The target is a DUF4178 domain-containing protein from Bacteria division TA06.

Target sequence: MTRLILSLVEPDTLWANYWFGSALPDTYPIEHAWLYEQEMFLRDTIDVPEGYAAYGTYIRISEGPGTYGLELYYAGAFLGRDTIEVGGWMLPSLELPVR

Starting nanobody binder, numbered sequentially: QVQLQESGGGLVQAGGSLRLSCAASGTTISTLMVGWYRQAPGKERELVAGIFVFGSTEYADSVKSRFTISRDNAKNTVYLQMNSLKPEDTAVYYCAALDVLRGNTYYWGQGTQVTVSS

The two are predicted to dock like this:
Amino acid sequence: MTRLILSLVEPDTLWANYWFGSALPDTYPIEHAWLYEQEMFLRDTIDVPEGYAAYGTYIRISEGPGTYGLELYYAGAFLGRDTIEVGGWMLPSLELPVR
Amino acid sequence: QVQLQESGGGLVQAGGSLRLSCAASGTTISTLMVGWYRQAPGKERELVAGIFVFGSTEYADSVKSRFTISRDNAKNTVYLQMNSLKPEDTAVYYCAALDVLRGNTYYWGQGTQVTVSS
């Protein structure tokens, strides 16, 4: 089972970290599907090396305030998902435009 | 060179407690995603508890409420407090760390044996 968490890192970065249930027996191409308001806006496939039991990546906040998500897949199989709300009040050193 | 060294394992009776330590050298533990894993004979190495860089924690269902992961940045060490130990907790315990900021480099410790007798 994959355990994924999203974190907001000041001022404009979403950090994704996840654990696999055990060390990978081989290199796994993991698909990262980033969502804004439930619609995919970025897709990337990253080879997670054999022997790893965790991995991470990050993106810059590009779509403004709203609900961001990440879904993980391996060979079409869903591994996990998390979402995070990004608002102007959630970015302590940044005032985001309304709309 | 980054190294992780586990300590604190041993033999304990069921119901007892142990605290495992994972001391890091060659890097700063506060910027790492750190997990404790265990492997019993004939089984895969499974995640027991993890602490994310920013302090969120995760636990396997089998250890929730009994185990607590924590980090002491001043000592560059991550701990696993294990209470109410059961014979099925018997395993070699490993700490592992992911450094996302340094190219997702992944480090394993050498392991420490925990044996819980009935």

All structures and outcomes here are computed rather than measured, and come from assessing predicted binding interfaces.

## Variant 1: V100E

With V100E installed in CDR3, the nanobody is predicted to be an inferior binder. A small hydrophobic side chain becomes longer and negatively charged. Neither this variant nor the starting design can be placed reliably on the target, so contacts cannot explain the loss. V100 stays.

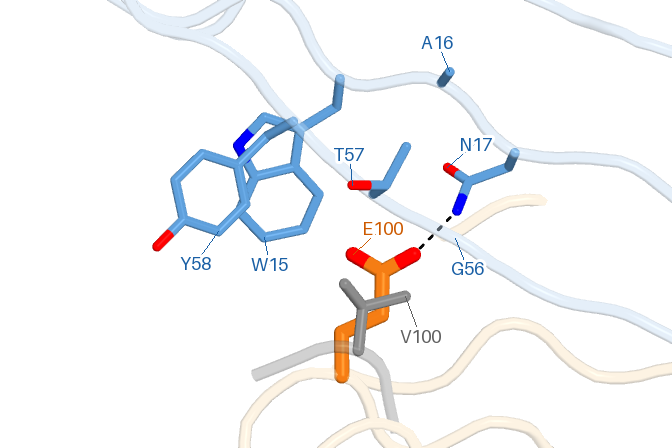
V100E, with the old side chain in gray, the new one in orange, and target residues including W15, N17 and G56 in blue. Here and below, any dashes link polar atoms that lie close in one sampled model; the discussion ignores those that don't recur across predictions.

## Variant 2: F52W

Once F52W is introduced in CDR2, binding is expected to decrease relative to the starting design. Tryptophan keeps the position aromatic but enlarges the ring system. Bulk may be the problem, though the binding geometry is too uncertain to tell. F52 stays.

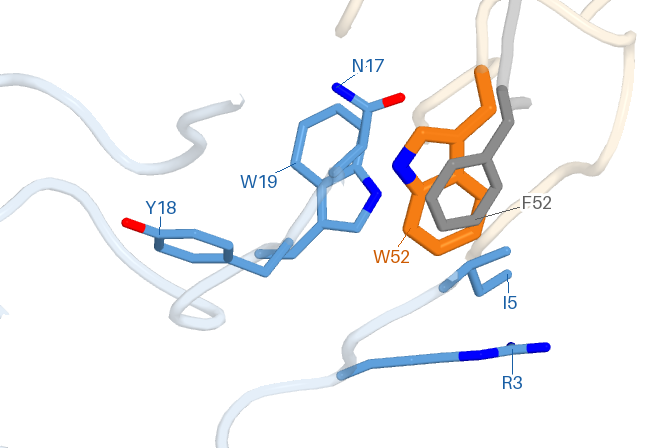
F52W, shown with target residues R3, I5, N17 and W19.

## Variant 3: I51Q/F54S/Y106H

In the predictions, I51Q/F54S/Y106H looks like a wash. Two hydrophobic CDR2 residues turn polar, and a CDR3 tyrosine becomes the smaller histidine. No dependable binding mode emerges, and the starting design remains the best so far.

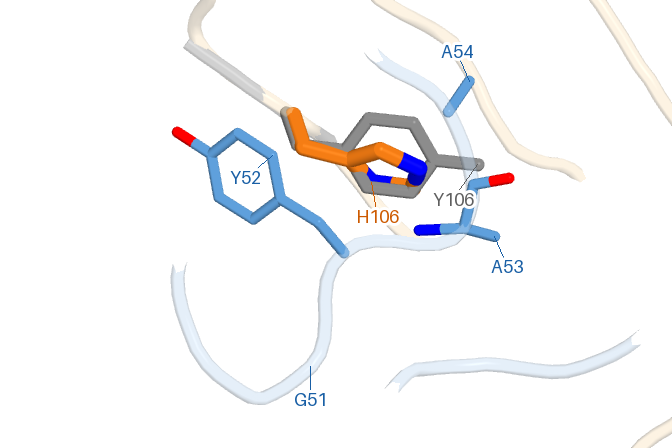
Y106H, shown with target residues G51 through A54.

## Variant 4: M33I/F54L/V100H

For M33I/F54L/V100H, modelled binding deteriorates versus the starting design. CDR1 gains a branched side chain, CDR2 loses an aromatic ring, and CDR3 gains a polar ring. There are no trustworthy contacts to single out a cause, and all three mutations are dropped.

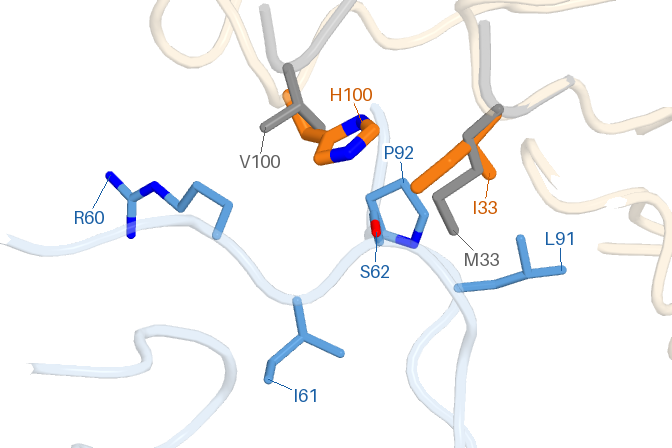
V100H and M33I with target residues R60, I61 and L91, the old binder overlaid on the new pose.

## Variant 5: F52Y/V100T

The computed result for F52Y/V100T is weaker binding. Each mutation puts a hydroxyl on a nonpolar side chain, in CDR2 and CDR3 respectively. Burying a hydroxyl without a partner is costly, but the placement is too doubtful to show whether that happens here. Neither is kept.

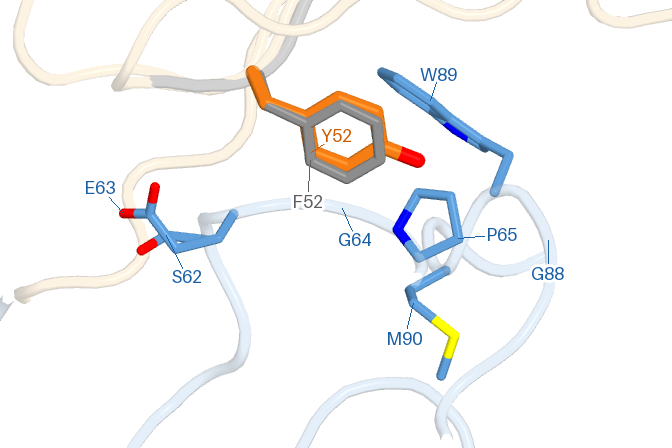
F52Y with target residues S62, E63 and W89, the old binder overlaid on the new pose.

## Variant 6: V34S/G50D/L98I

With V34S/G50D/L98I in place, predicted binding is weaker than for the starting design. The mutations add polarity to CDR1, put a charge in CDR2 and move a side-chain branch in CDR3. The interface remains undefined, leaving the cause open, and the set is discarded.

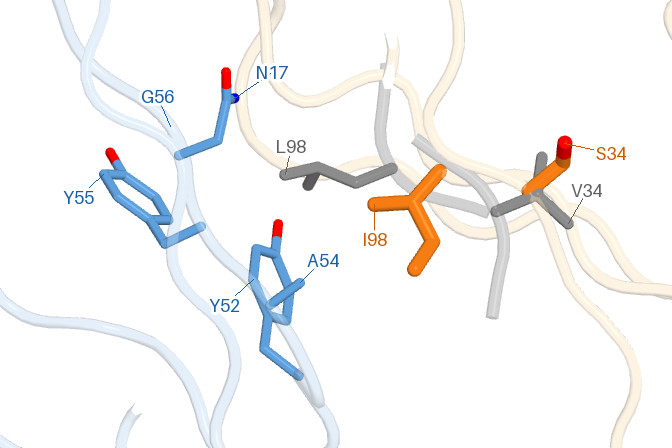
L98I and V34S, shown with target residues N17, A54 and Y55.

## Variant 7: G50E

With G50E installed, the nanobody is expected to be a poorer binder. As in variant 6, an acid replaces this CDR2 glycine, now on its own. The position may tolerate added bulk or negative charge badly, although no reliable contacts back this inference. G50 stays.

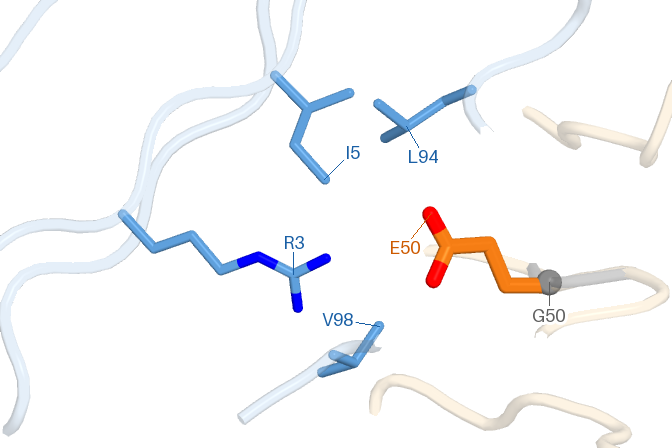
G50E with target residues R3, I5, L94 and V98, the old binder overlaid on the new pose.

## Variant 8: M33W/F52L/F54Y

Once M33W/F52L/F54Y is introduced, binding is expected to fall below that of the starting design. CDR1 gains a bulky indole, while CDR2 loses one ring and gains a hydroxyl on another. The model still cannot settle on an orientation, so the loss is unexplained. None is kept.

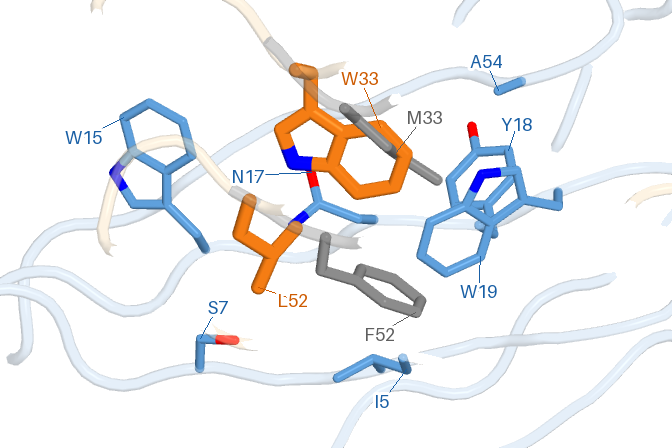
M33W and F52L, shown with target residues I5, N17, Y18 and W19.

## Variant 9: L101A/Y106F

As modelled, the CDR3 mutant L101A/Y106F looks like a large improvement. The binder, previously hard to place, now adopts a well-defined position. Its F106 rests against target Y52, A53 and A54, while its A101 makes no consistent contact.

Removing the tyrosine hydroxyl may suit this largely nonpolar patch, and shortening the leucine may remove an obstruction. The mutations arrive together, so neither can take the credit alone. Both carry forward in the new best design so far.

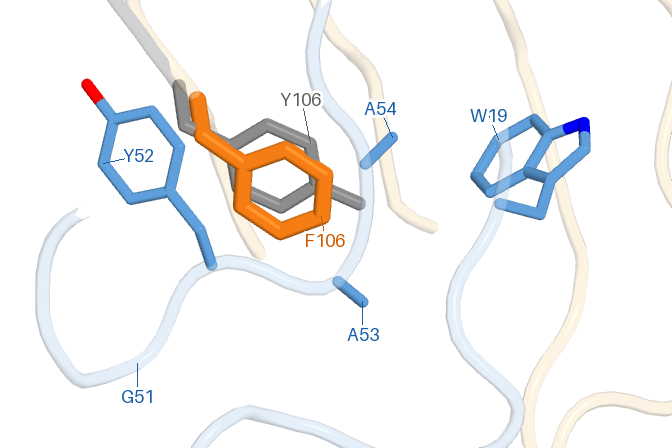
Y106F, shown with target residues W19, Y52, A53 and A54.

## Variant 10: F54L/N104D/F106R

For F54L/N104D/F106R, the computation gives far weaker binding, and the defined placement is lost. Beforehand, binder F54 covers target S7, V9 and W15. Binder N104 lies against target Y55 and G56, hydrogen bonding to the G56 backbone and, through its own backbone, to target Y52.

Leucine lacks the flat ring of F54, aspartate lacks asparagine's side-chain hydrogen-bond donor, and arginine brings charge to the patch that F106 occupies. Any of these could contribute, and none is kept.

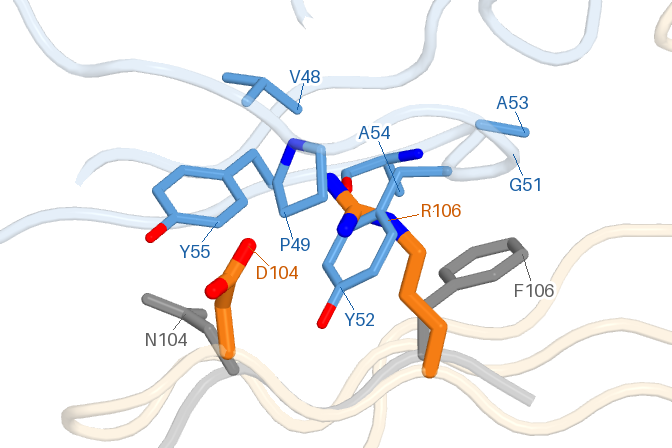
F106R and N104D with target residues Y52 through Y55, the variant overlaid on the earlier design's pose.

## Variant 11: E58Q/V100A

With E58Q/V100A in place, predicted binding is weaker than for the best design so far. In CDR2, E58 forms a salt bridge with target R3. Neutral glutamine still touches that arginine but loses the charge pairing. In CDR3, alanine still meets target W15, though it has less nonpolar surface to offer than valine. Either change may explain the decline, and both are dropped.

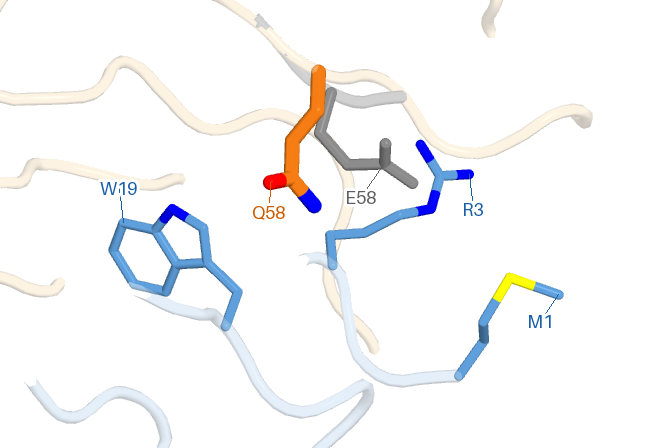
E58Q, shown with target residues M1, R3 and W19.

## Variant 12: V34L

With V34L installed in CDR1, the nanobody is predicted to be a superior binder. Valine and leucine both only graze target W19, and the new contacts appear elsewhere. Binder framework residue E44 gains a hydrogen bond to target S22, and binder V100 now reaches target G56. The larger side chain may therefore act indirectly, adjusting how the nanobody sits. V34L joins the best design so far.

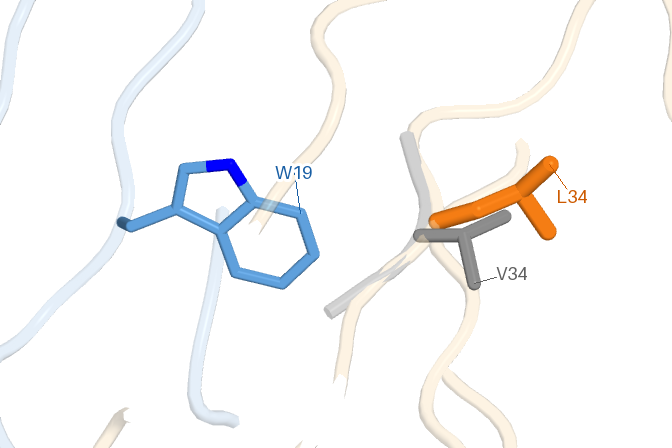
V34L, shown with target residue W19.

## Variant 13: S56T/A101R

Once S56T/A101R is introduced, binding is expected to stay about level with the best design so far. In CDR2, threonine adds a methyl group and turns a glancing contact with target I5 into a fuller one. In CDR3, A101 now just brushes target W15, whereas arginine finds no lasting partner. The effects may be small or may cancel, and neither mutation is kept.

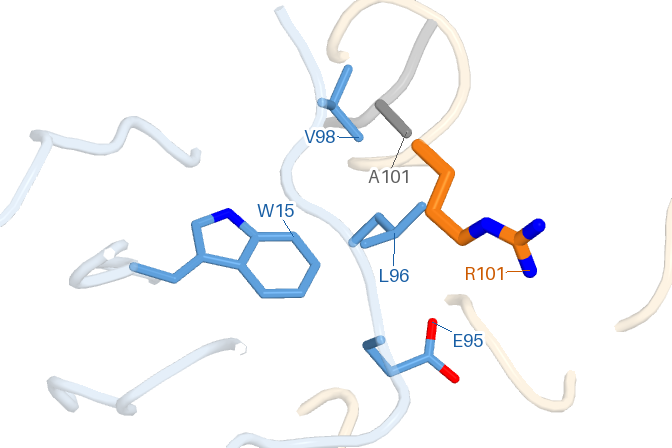
A101R, shown with target residues W15, E95, L96 and V98.

## Variant 14: F52H/L98T/F106W

In the predictions, F52H/L98T/F106W looks like a large step backward, and the binder can no longer be placed reliably. Before mutation, binder F52 lies against target R3, I5, N17 and W19, and binder L98 against target A54 and Y55. Binder F106 covers target Y52 through A54, with its backbone hydrogen bonded to Y52.

Histidine and threonine make hydrophobic positions more polar, and tryptophan may be too large for the space. Their separate effects are unknown, and all are dropped.

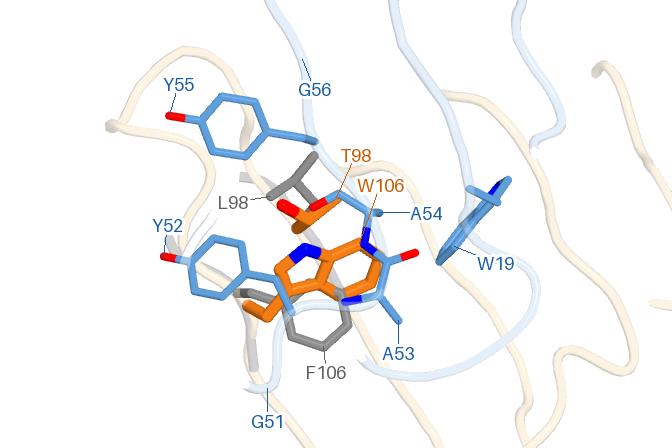
F106W and L98T with target residues W19 and Y52 through Y55, the variant overlaid on the earlier design's pose.

## Variant 15: L98R/N104Y

Computed binding for L98R/N104Y is far weaker, and the binding geometry again becomes uncertain. Arginine puts a long, charged side chain where leucine meets target A54 and Y55. Tyrosine replaces the compact amide that hydrogen bonds to the backbone of target G56. Buried charge, crowding or the missing bond could each be responsible. Neither CDR3 mutation is kept.

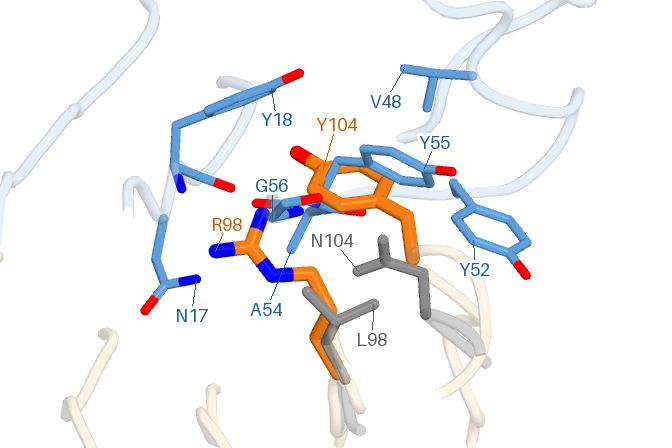
L98R and N104Y with target residues Y52, A54, Y55 and G56, the variant overlaid on the earlier design's pose.

## Variant 16: L32A/L34M/T105V

With L32A/L34M/T105V in place, predicted binding is stronger than for the best design so far. Both before and after, CDR1 position 32 has no stable target contact, position 34 only skims target W19, and CDR3 position 105 only skims target Y52. The binder even loses the contact between its V100 and target G56, along with the hydrogen bond from its N104 backbone to target Y52.

The contacts do not explain the gain, which might reflect loop shape or packing within the nanobody. All three mutations are kept.

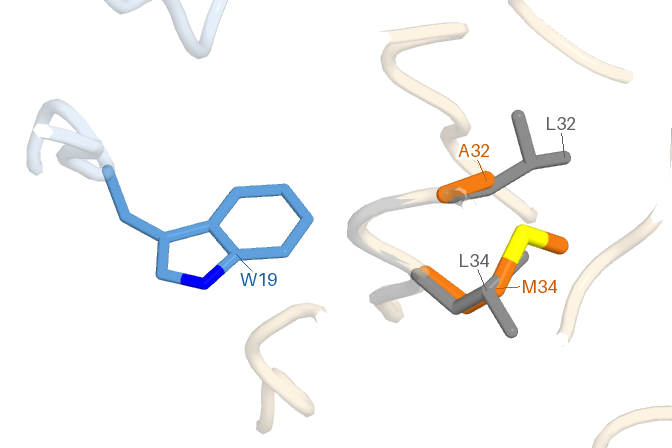
L34M and L32A, shown with target residue W19.

## What this target wants from a binder

The best design overall is L32A/V34M/L101A/T105V/Y106F relative to the start. It is predicted to bind far better than the starting design, with a confidently modelled interface.

Final sequence: QVQLQESGGGLVQAGGSLRLSCAASGTTISTAMMGWYRQAPGKERELVAGIFVFGSTEYADSVKSRFTISRDNAKNTVYLQMNSLKPEDTAVYYCAALDVARGNVFYWGQGTQVTVSS

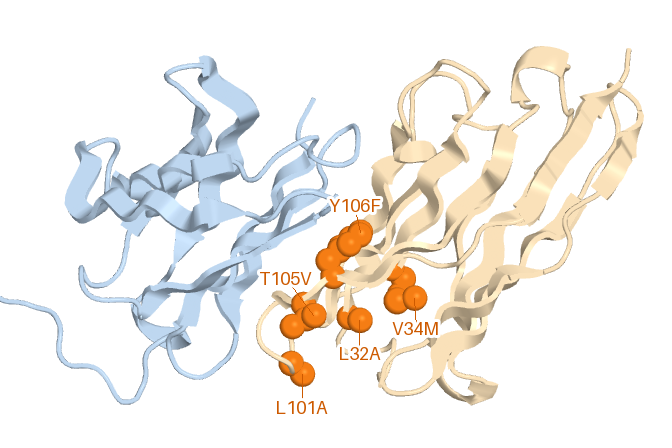
The final complex, with the target in pale blue, the binder in pale orange, and side chains that differ from the start as orange spheres.

The predictions favor nonpolar side chains across the target's strands and adjoining loops. Binder M33 covers target N17 through W19, and the rings of binder F52 and F54 cover target I5, N17 and W19, and S7, V9 and W15, respectively. In CDR3, aliphatic L98 meets target A54 and Y55, V100 meets target W15, and the ring of F106 lies on target Y52 through A54.

Polar contacts complete the modelled interface. An acid at binder position 58 pairs with target R3, and a small amide at 104 bonds to the backbone of target G56. The framework takes part too: Y37, E44, L47 and W108 hydrogen bond to the target loops spanning F20 to S22 and G51 to A53.

The predictions disfavor an acid at binder position 50 or 100 and tryptophan at 52, each tested alone in the starting design. Combined mutations also argue, less directly, against polar replacements at 52 or 98, arginine or tryptophan at 106, and giving up F54, E58 or N104. Positions with little target contact still deserve attention: leucine at 34 improves predicted binding over valine, and the best design combines methionine there with alanines at 32 and 101 and valine at 105.